Designing a nanobody against a MarR family regulator

The target is a MarR family transcriptional regulator from Bacteroidota, possibly a single domain of it: MEEKNNYQECCMYFTANSLTRYINTMADNAFRPTGLAPSYGHLMMILIEEPGLTQNELSARMNVKASTMTRFLEKLIAQNYAERVQEGRSMHVYPTDSGKALHDPILKALSDLHKNYCDVLGKEVAEKMIADMAIANRKLGE

The starting binder is a nanobody of 114 residues: QVQLQESGGGLVQAGGSLRLSCAASGSSIEGKIVGWYRQAPGKQREFVAISLGLATRYAGSVKGRFTISRDNAKNTVYLQMNSLEPEDTAVYYCNVLHDGEFYWGQGTQVTVSA

Predicted complex (target, then binder):
Amino acid sequence: MEEKNNYQECCMYFTANSLTRYINTMADNAFRPTGLAPSYGHLMMILIEEPGLTQNELSARMNVKASTMTRFLEKLIAQNYAERVQEGRSMHVYPTDSGKALHDPILKALSDLHKNYCDVLGKEVAEKMIADMAIANRKLGE
Amino acid sequence: QVQLQESGGGLVQAGGSLRLSCAASGSSIEGKIVGWYRQAPGKQREFVAISLGLATRYAGSVKGRFTISRDNAKNTVYLQMNSLEPEDTAVYYCNVLHDGEFYWGQGTQVTVSA
Repeated sequence: MEEKNNYQECCMYFTANSLTRYINTMADNAFRPTGLAPSYGHLMMILIEEPGLTQNELSARMNVKASTMTRFLEKLIAQNYAERVQEGRSMHVYPTDSGKALHDPILKALSDLHKNYCDVLGKEVAEKMIADMAIANRKLGE
Repeated sequence: QVQLQESGGGLVQAGGSLRLSCAASGSSIEGKIVGWYRQAPGKQREFVAISLGLATRYAGSVKGRFTISRDNAKNTVYLQMNSLEPEDTAVYYCNVLHDGEFYWGQGTQVTVSA
């Protein structure tokens, strides 16, 4: 096989975006039994782990714009997975009992996703990539 | 076909520390989601900590005080509990997600006195 100077292989921008597309497809497939897109599953896990955060705190935790978090929360509230509660001057967000029940399906989805990319990449390669990407994200986000 | 046995519970004064162990048999825990949960009298079982892949996740009420870890060679999961508070009093359960199903231990009592 002839090696070529391909941007998808030597440029972080194109390499990361290509990888992201593949991982997103795998994540969508793994999360289908939950009835939630992966981003909503992530938000639901935060609500279950740390009930009572404000919308601003949730936006910071997910690194999304306030308008995006509003749309996410309105969808979860409409599905009866979350609720807003007035506490003093602030609105705080809590999971409902129905929302808490998603914890197990979301964990199964995360387990399936992890297994699927480990089966293709190899566990050692996948874990090193995750660790290196986490370090890069932290440094680049400074 | 995983059997889990918790140990290490007991009575401890507030501010103290305790280390829980969860010995697994029947199958390896390596590469699997493992977790700790607790149930106080009259309350629903609640999430405490999980280990998934390279990540660990904690309930907000225990973050910074509790640490989940595992020793794959001993097929054992641990929960190190520091700076214990009376509100931490509960029966603590470990679990593992194996072949699409959660397996649970029988629990160990942790009692934190003021």

Residues are numbered sequentially along each chain, not by an antibody scheme. The site is mostly helical, taking in the target's stretch from H103 to H114, its K123, E127 and I130, and its E49 with the adjoining loop residue E50. At the start, the binder's CDR1 meets target L107, S111 and K123, CDR2 meets target E49, L110 and E127, and CDR3 meets target D104, L107 and K108. The binder's framework also joins in, at target E49 and H103.

Every structure and every change in binding described here is computed, not measured. Each design is compared with the current lead, which at first is the starting nanobody.

1. The binder's G100, in CDR3, forms a hydrogen bond to target K108 through its backbone. Does G100Q raise predicted binding? Result: It does, and this design becomes the current lead. Glutamine keeps the backbone bond and adds a hydrogen bond to the backbone of target K108. That may help, though simply replacing a flexible glycine could also steady the loop.

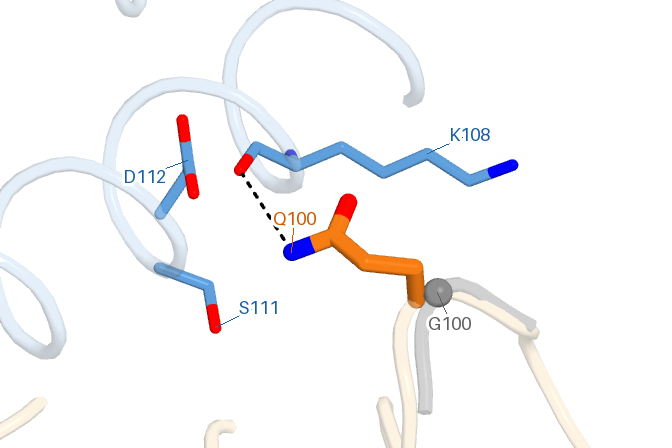
G100Q beside target K108, S111 and D112, with the old side chain in gray, the new one in orange and the target's residues in blue. In every panel, a dashed line is a polar contact in that particular model; the discussion ignores those that don't recur across predictions.

2. Also in CDR3, the binder's L97 rests against target K108. If we introduce L97V, should we expect the binder to improve? Result: No, expect a steep decline, so L97 stays. The prediction no longer places the binder with any confidence, which leaves no new contacts to read. Valine is shorter and branches closer to the backbone, so it may fail to reach the hydrocarbon part of the lysine or to support the loop.

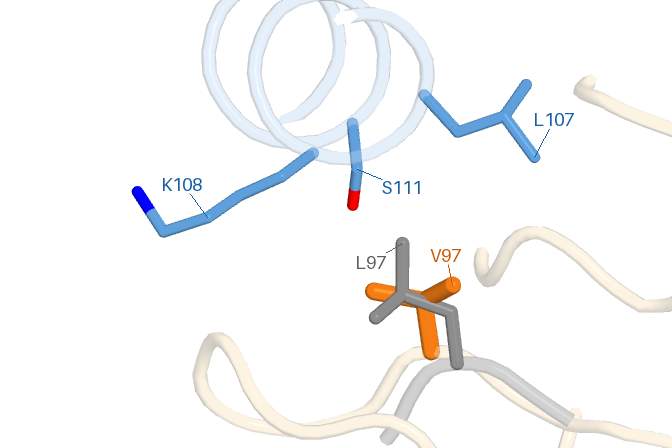
L97V with target L107, K108 and S111.

3. The binder's G31, in CDR1, has no consistent contact with the target. What is the predicted binding outcome of G31D? Result: No meaningful shift, and the lead is unchanged. Aspartate lies against target K123 and forms a salt bridge with it, but also sits near the negative charge of target E127. Attraction and repulsion may offset each other, or an exposed polar contact here may simply be worth little.

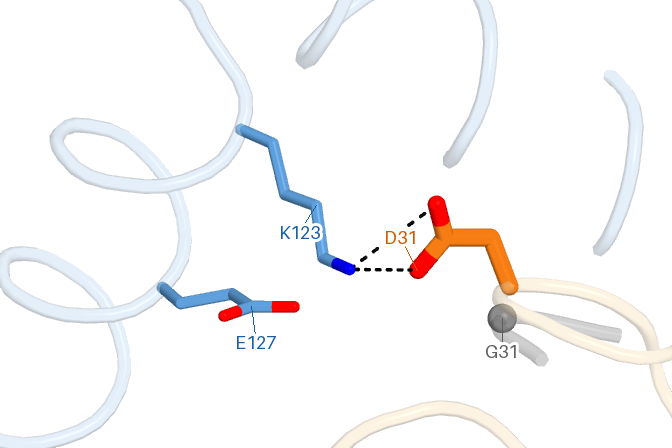
G31D with target K123 and E127.

4. The binder's I33, in CDR1, packs against target L107. Suppose the current lead acquires I33L: which way does predicted binding move? Result: Upward, most likely, and I33L joins G100Q in the lead. Leucine still meets target L107, and the visible changes lie elsewhere. Binder L52 gains target H114 and binder L54 gains target E127 and I130, while binder Y37 leaves target H103. Moving the side chain's branch point seems to let CDR2 settle more fully onto the target.

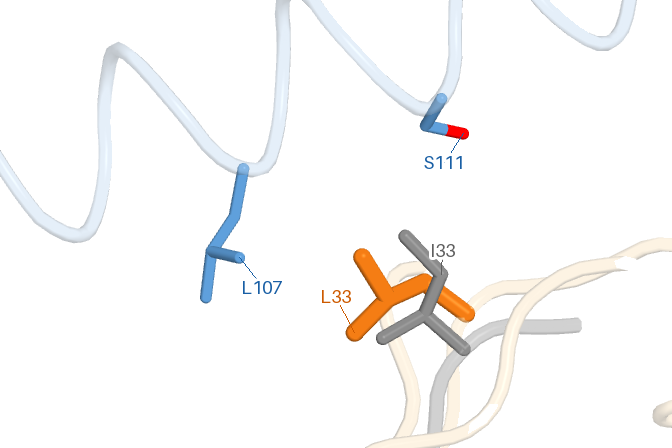
I33L with target L107 and S111.

5. The binder's G53, in CDR2, only grazes target H114. Should the G53Y design be considered a downgrade from the current lead? Result: Yes, a predicted downgrade, so glycine is kept. Tyrosine hydrogen-bonds to target S111 and lies against S111 and H114, and binder Y37 regains target H103. However, binder L52 comes off target L110 and H114, and the salt bridge from binder E30 to target K123 breaks. The ring appears to win its own contacts by displacing more useful ones.

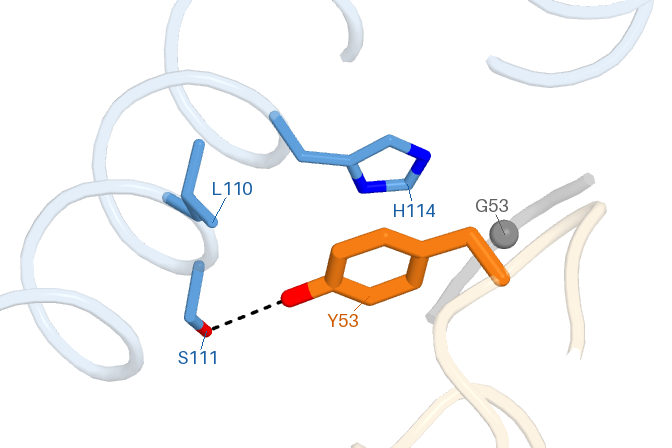
G53Y with target L110, S111 and H114.

6. The binder's L54, in CDR2, sits against target E127 and I130. Does L54V raise predicted binding? Result: It doesn't; modelled binding is flat, and L54 remains. Valine reaches the same target residues, which suggests that a smaller hydrophobic side chain covers this patch adequately.

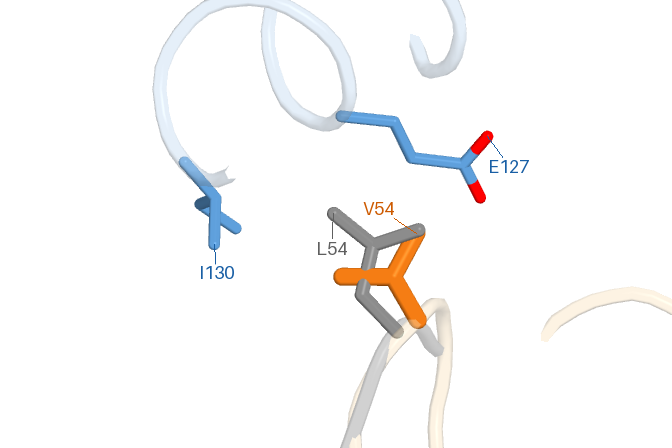
L54V with target E127 and I130.

7. The binder's L52, in CDR2, nestles against target L110, S111 and H114. If we introduce L52T, should we expect an improvement? Result: No, expect a sharp fall, and the substitution is dropped. Threonine makes no lasting contact. The losses also spread: binder E30 parts from target K123, binder L54 from target I130, and binder R57 from target M45, which it touches in the current lead. A short, partly polar side chain probably cannot fill the place of a leucine that anchors its neighbours.

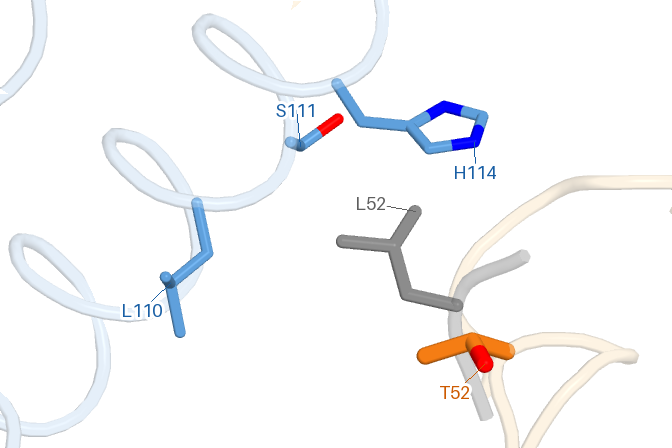
L52T with target L110, S111 and H114.

8. The binder's F102, in CDR3, lies across target D104, L107 and K108. What is the predicted binding outcome of F102A? Result: A reduction, so the lead stands. Alanine has no steady hold on the target, and binder Q100 loses a hydrogen bond that it makes to target D112 in the lead. Binder I50 picks up target L107, but that apparently cannot replace the broad surface of the ring.

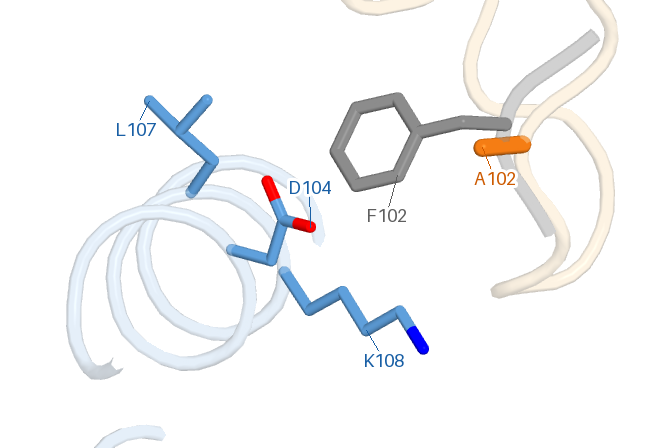
F102A with target D104, L107 and K108.

9. In the current lead, the binder's G31 just brushes target H114. If it is changed by G31N, in which direction should we expect binding to move? Result: Probably nowhere; the prediction stays flat and G31 is retained. Asparagine touches target K123 and hydrogen-bonds to it. Since this neutral side chain does no more than aspartate did, repulsion alone is unlikely to explain design 3. An extra polar contact with this lysine seems to add little.

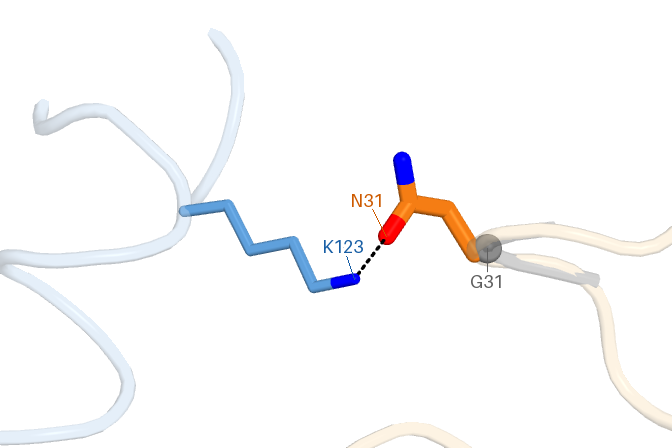
G31N with target K123.

10. Return to the binder's F102 and its packing against target D104, L107 and K108. Is F102M a downgrade from the current lead? Result: Yes, it is predicted to bind less well and is set aside. Methionine holds only target L107. Elsewhere, binder Y37 gains target H103 and binder R57 loses target M45. Being hydrophobic is apparently not enough, as a thin, flexible chain covers less of the helix than a flat ring.

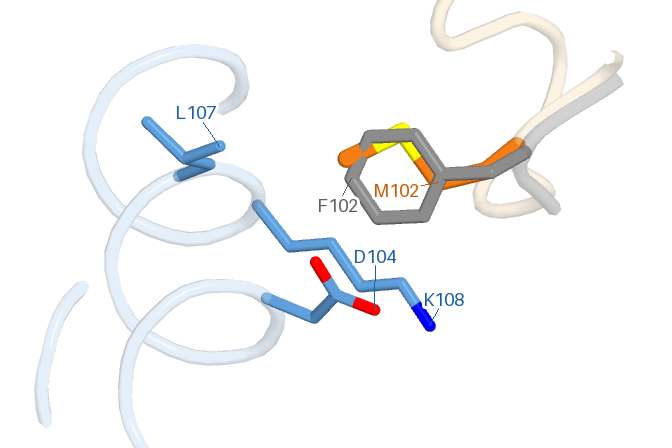
F102M with target D104, L107 and K108.

11. The binder's R57, in CDR2, packs against target M45 and E49 and forms a salt bridge with E49. Does R57N raise predicted binding? Result: It doesn't; computed binding is about level, and arginine stays. Asparagine still lies against target E49, now with a hydrogen bond, and a salt bridge appears between binder K63 and target E50. Together these may make up for what arginine supplied.

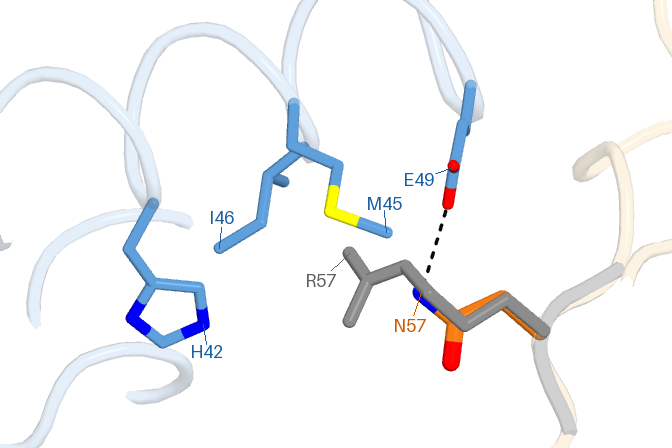
R57N with target H42, M45, I46 and E49.

12. The ring of the binder's F102 touches acidic D104 on the target, along with L107 and K108. If we introduce F102K, should we expect the binder to improve? Result: No, expect a large decline, and F102 is kept. Lysine lies against target D104 and forms a salt bridge with it, but gives up L107 and K108, while binder R57 loses target M45. The likely cost is lost hydrophobic cover, perhaps worsened by placing a positive charge near target K108.

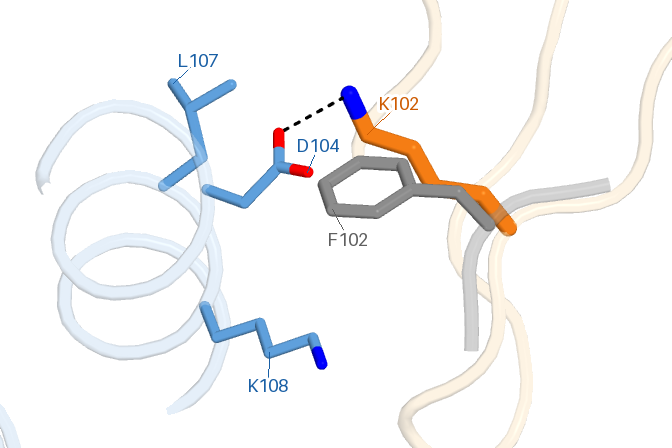
F102K with target D104, L107 and K108.

13. The binder's Q100 hydrogen-bonds to target D112 and, through its backbone, to target K108. What is the predicted binding outcome of Q100L? Result: No real change, so Q100 carries on. Leucine keeps the backbone bond but cannot make the one to target D112, and binder Y37 gains target H103. Glutamine's polar tip therefore looks dispensable, and the gain in design 1 may owe more to replacing glycine.

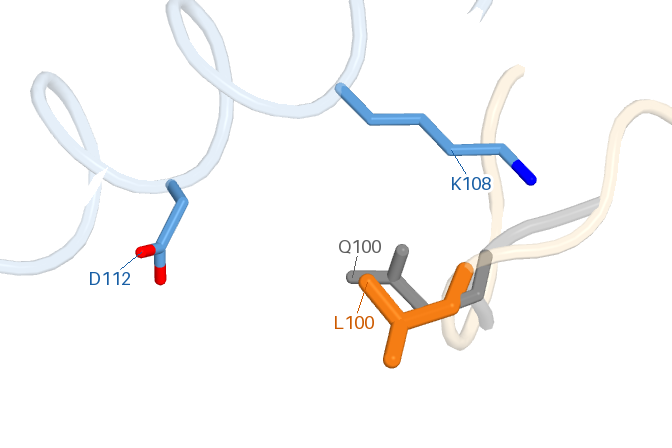
Q100L with target K108 and D112.

14. Consider again the binder's G53, in faint contact with target H114. If the current lead acquires G53T, which way does predicted binding go? Result: Downward, most likely, and the lead keeps its glycine. Threonine packs against target H114, and binder Y37 gains target H103. Yet binder L52 loses target H114, binder R57 loses target M45, and binder E30 again loses its salt bridge to target K123. With side chains of such different sizes causing similar disruption, this position probably needs glycine's smallness or its backbone freedom.

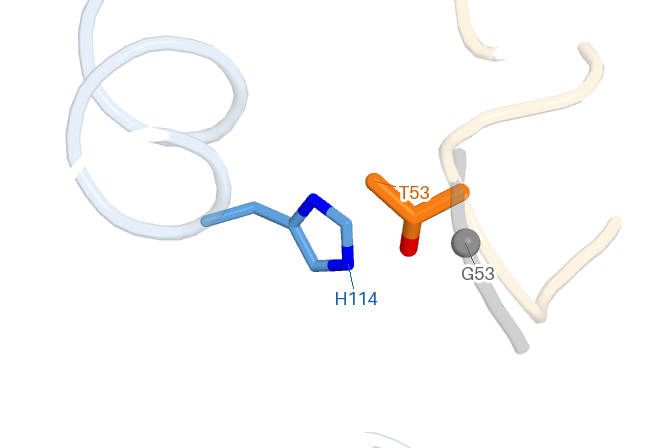
G53T with target H114.

15. The binder's A55, in CDR2, makes no steady contact with the target. Should A55L be considered a downgrade from the current lead? Result: No, a predicted upgrade, and the lead now carries G100Q, I33L and A55L. Leucine does not engage the target either. Binder Y37 gains target H103 and binder I50 gains target L107, while binder R57 loses target M45. Each of those shifts also occurs in designs that fare worse, so the contacts don't explain the gain. An indirect effect on the shape of CDR2 is possible.

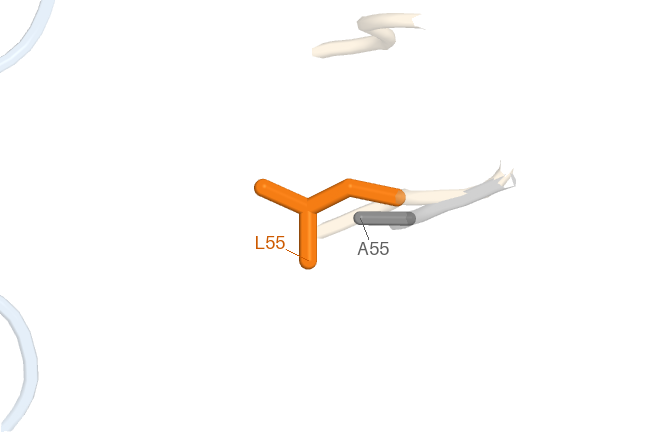
A55L, with no target residue close enough to be drawn.

16. In this new lead, the binder's F102 still spans target D104, L107 and K108. Does F102V raise predicted binding? Result: It doesn't; it lowers it, and phenylalanine remains. Valine finds no stable contact, and binder Q100 loses its backbone hydrogen bond to target K108. As with alanine, a short side chain seems to leave the helix uncovered and loosen nearby CDR3.

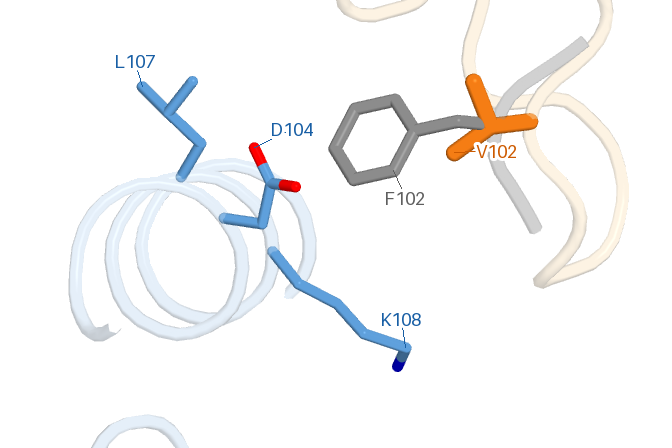
F102V with target D104, L107 and K108.

17. The binder's R57 lies against target E49 and forms a salt bridge with it. If we introduce R57H, should we expect an improvement? Result: No, expect a decline, so R57 is retained. Like asparagine, histidine touches and hydrogen-bonds to target E49, and binder K63 pairs with target E50. This time, though, binder K63 also nears the like charge of target R61, and the backbone hydrogen bond between binder G60 and target E49 breaks. Binder I50 loses target L107, and binder L52 loses target S111. Since asparagine is tolerated in the earlier lead, these wider disturbances are a likelier cause than the missing salt bridge.

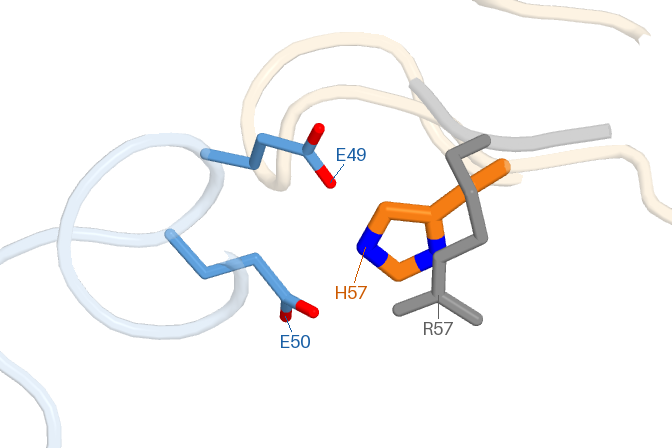
R57H with target E49 and E50.

The best design overall is design 15, which combines G100Q, I33L and A55L. It is predicted to bind far better than the starting nanobody, and its interface is modelled with confidence.

Its sequence is: QVQLQESGGGLVQAGGSLRLSCAASGSSIEGKLVGWYRQAPGKQREFVAISLGLLTRYAGSVKGRFTISRDNAKNTVYLQMNSLEPEDTAVYYCNVLHDQEFYWGQGTQVTVSA

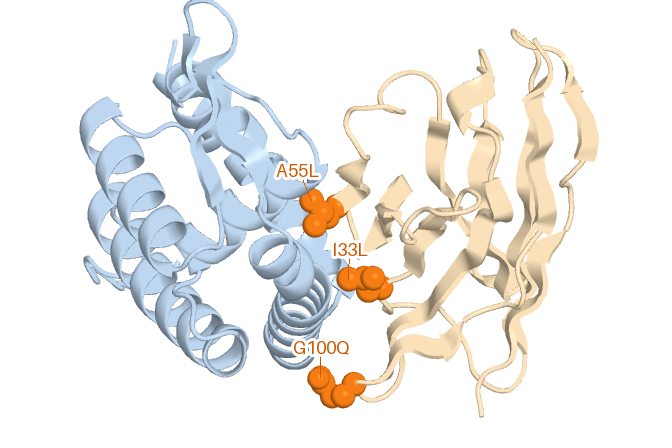
The whole final complex, with the target in pale blue, the binder in pale orange and the side chains that differ from the start as orange spheres.

What does this target want from a binder? The predictions favor hydrophobic side chains of the right reach and shape along the target helix from D104 to H114. On the binder, that means leucine at 52 against target L110, S111 and H114, leucine at 97 against target K108, and phenylalanine at 102 across target D104, L107 and K108. Leucine is preferred to isoleucine at binder position 33, beside target L107, and to alanine at 55, for reasons that remain unclear. Glycine suits binder position 53.

The predictions are more permissive elsewhere on the binder. Position 54 takes leucine or valine, 100 takes glutamine or leucine with its backbone bond to target K108 intact, and 57 takes arginine or asparagine facing target E49, though histidine fares worse. Binder E30, Y37, F47, I50 and G60 also contribute contacts, but their own substitution is untested.

The predictions argue against shortening binder L52 or L97, crowding position 53, or trading the ring of F102 for a smaller, more flexible or charged side chain. They give no reward for adding a polar partner for target K123 at binder position 31. Above all, they favor preserving the packing on the helix over gaining a salt bridge or hydrogen bond at its expense.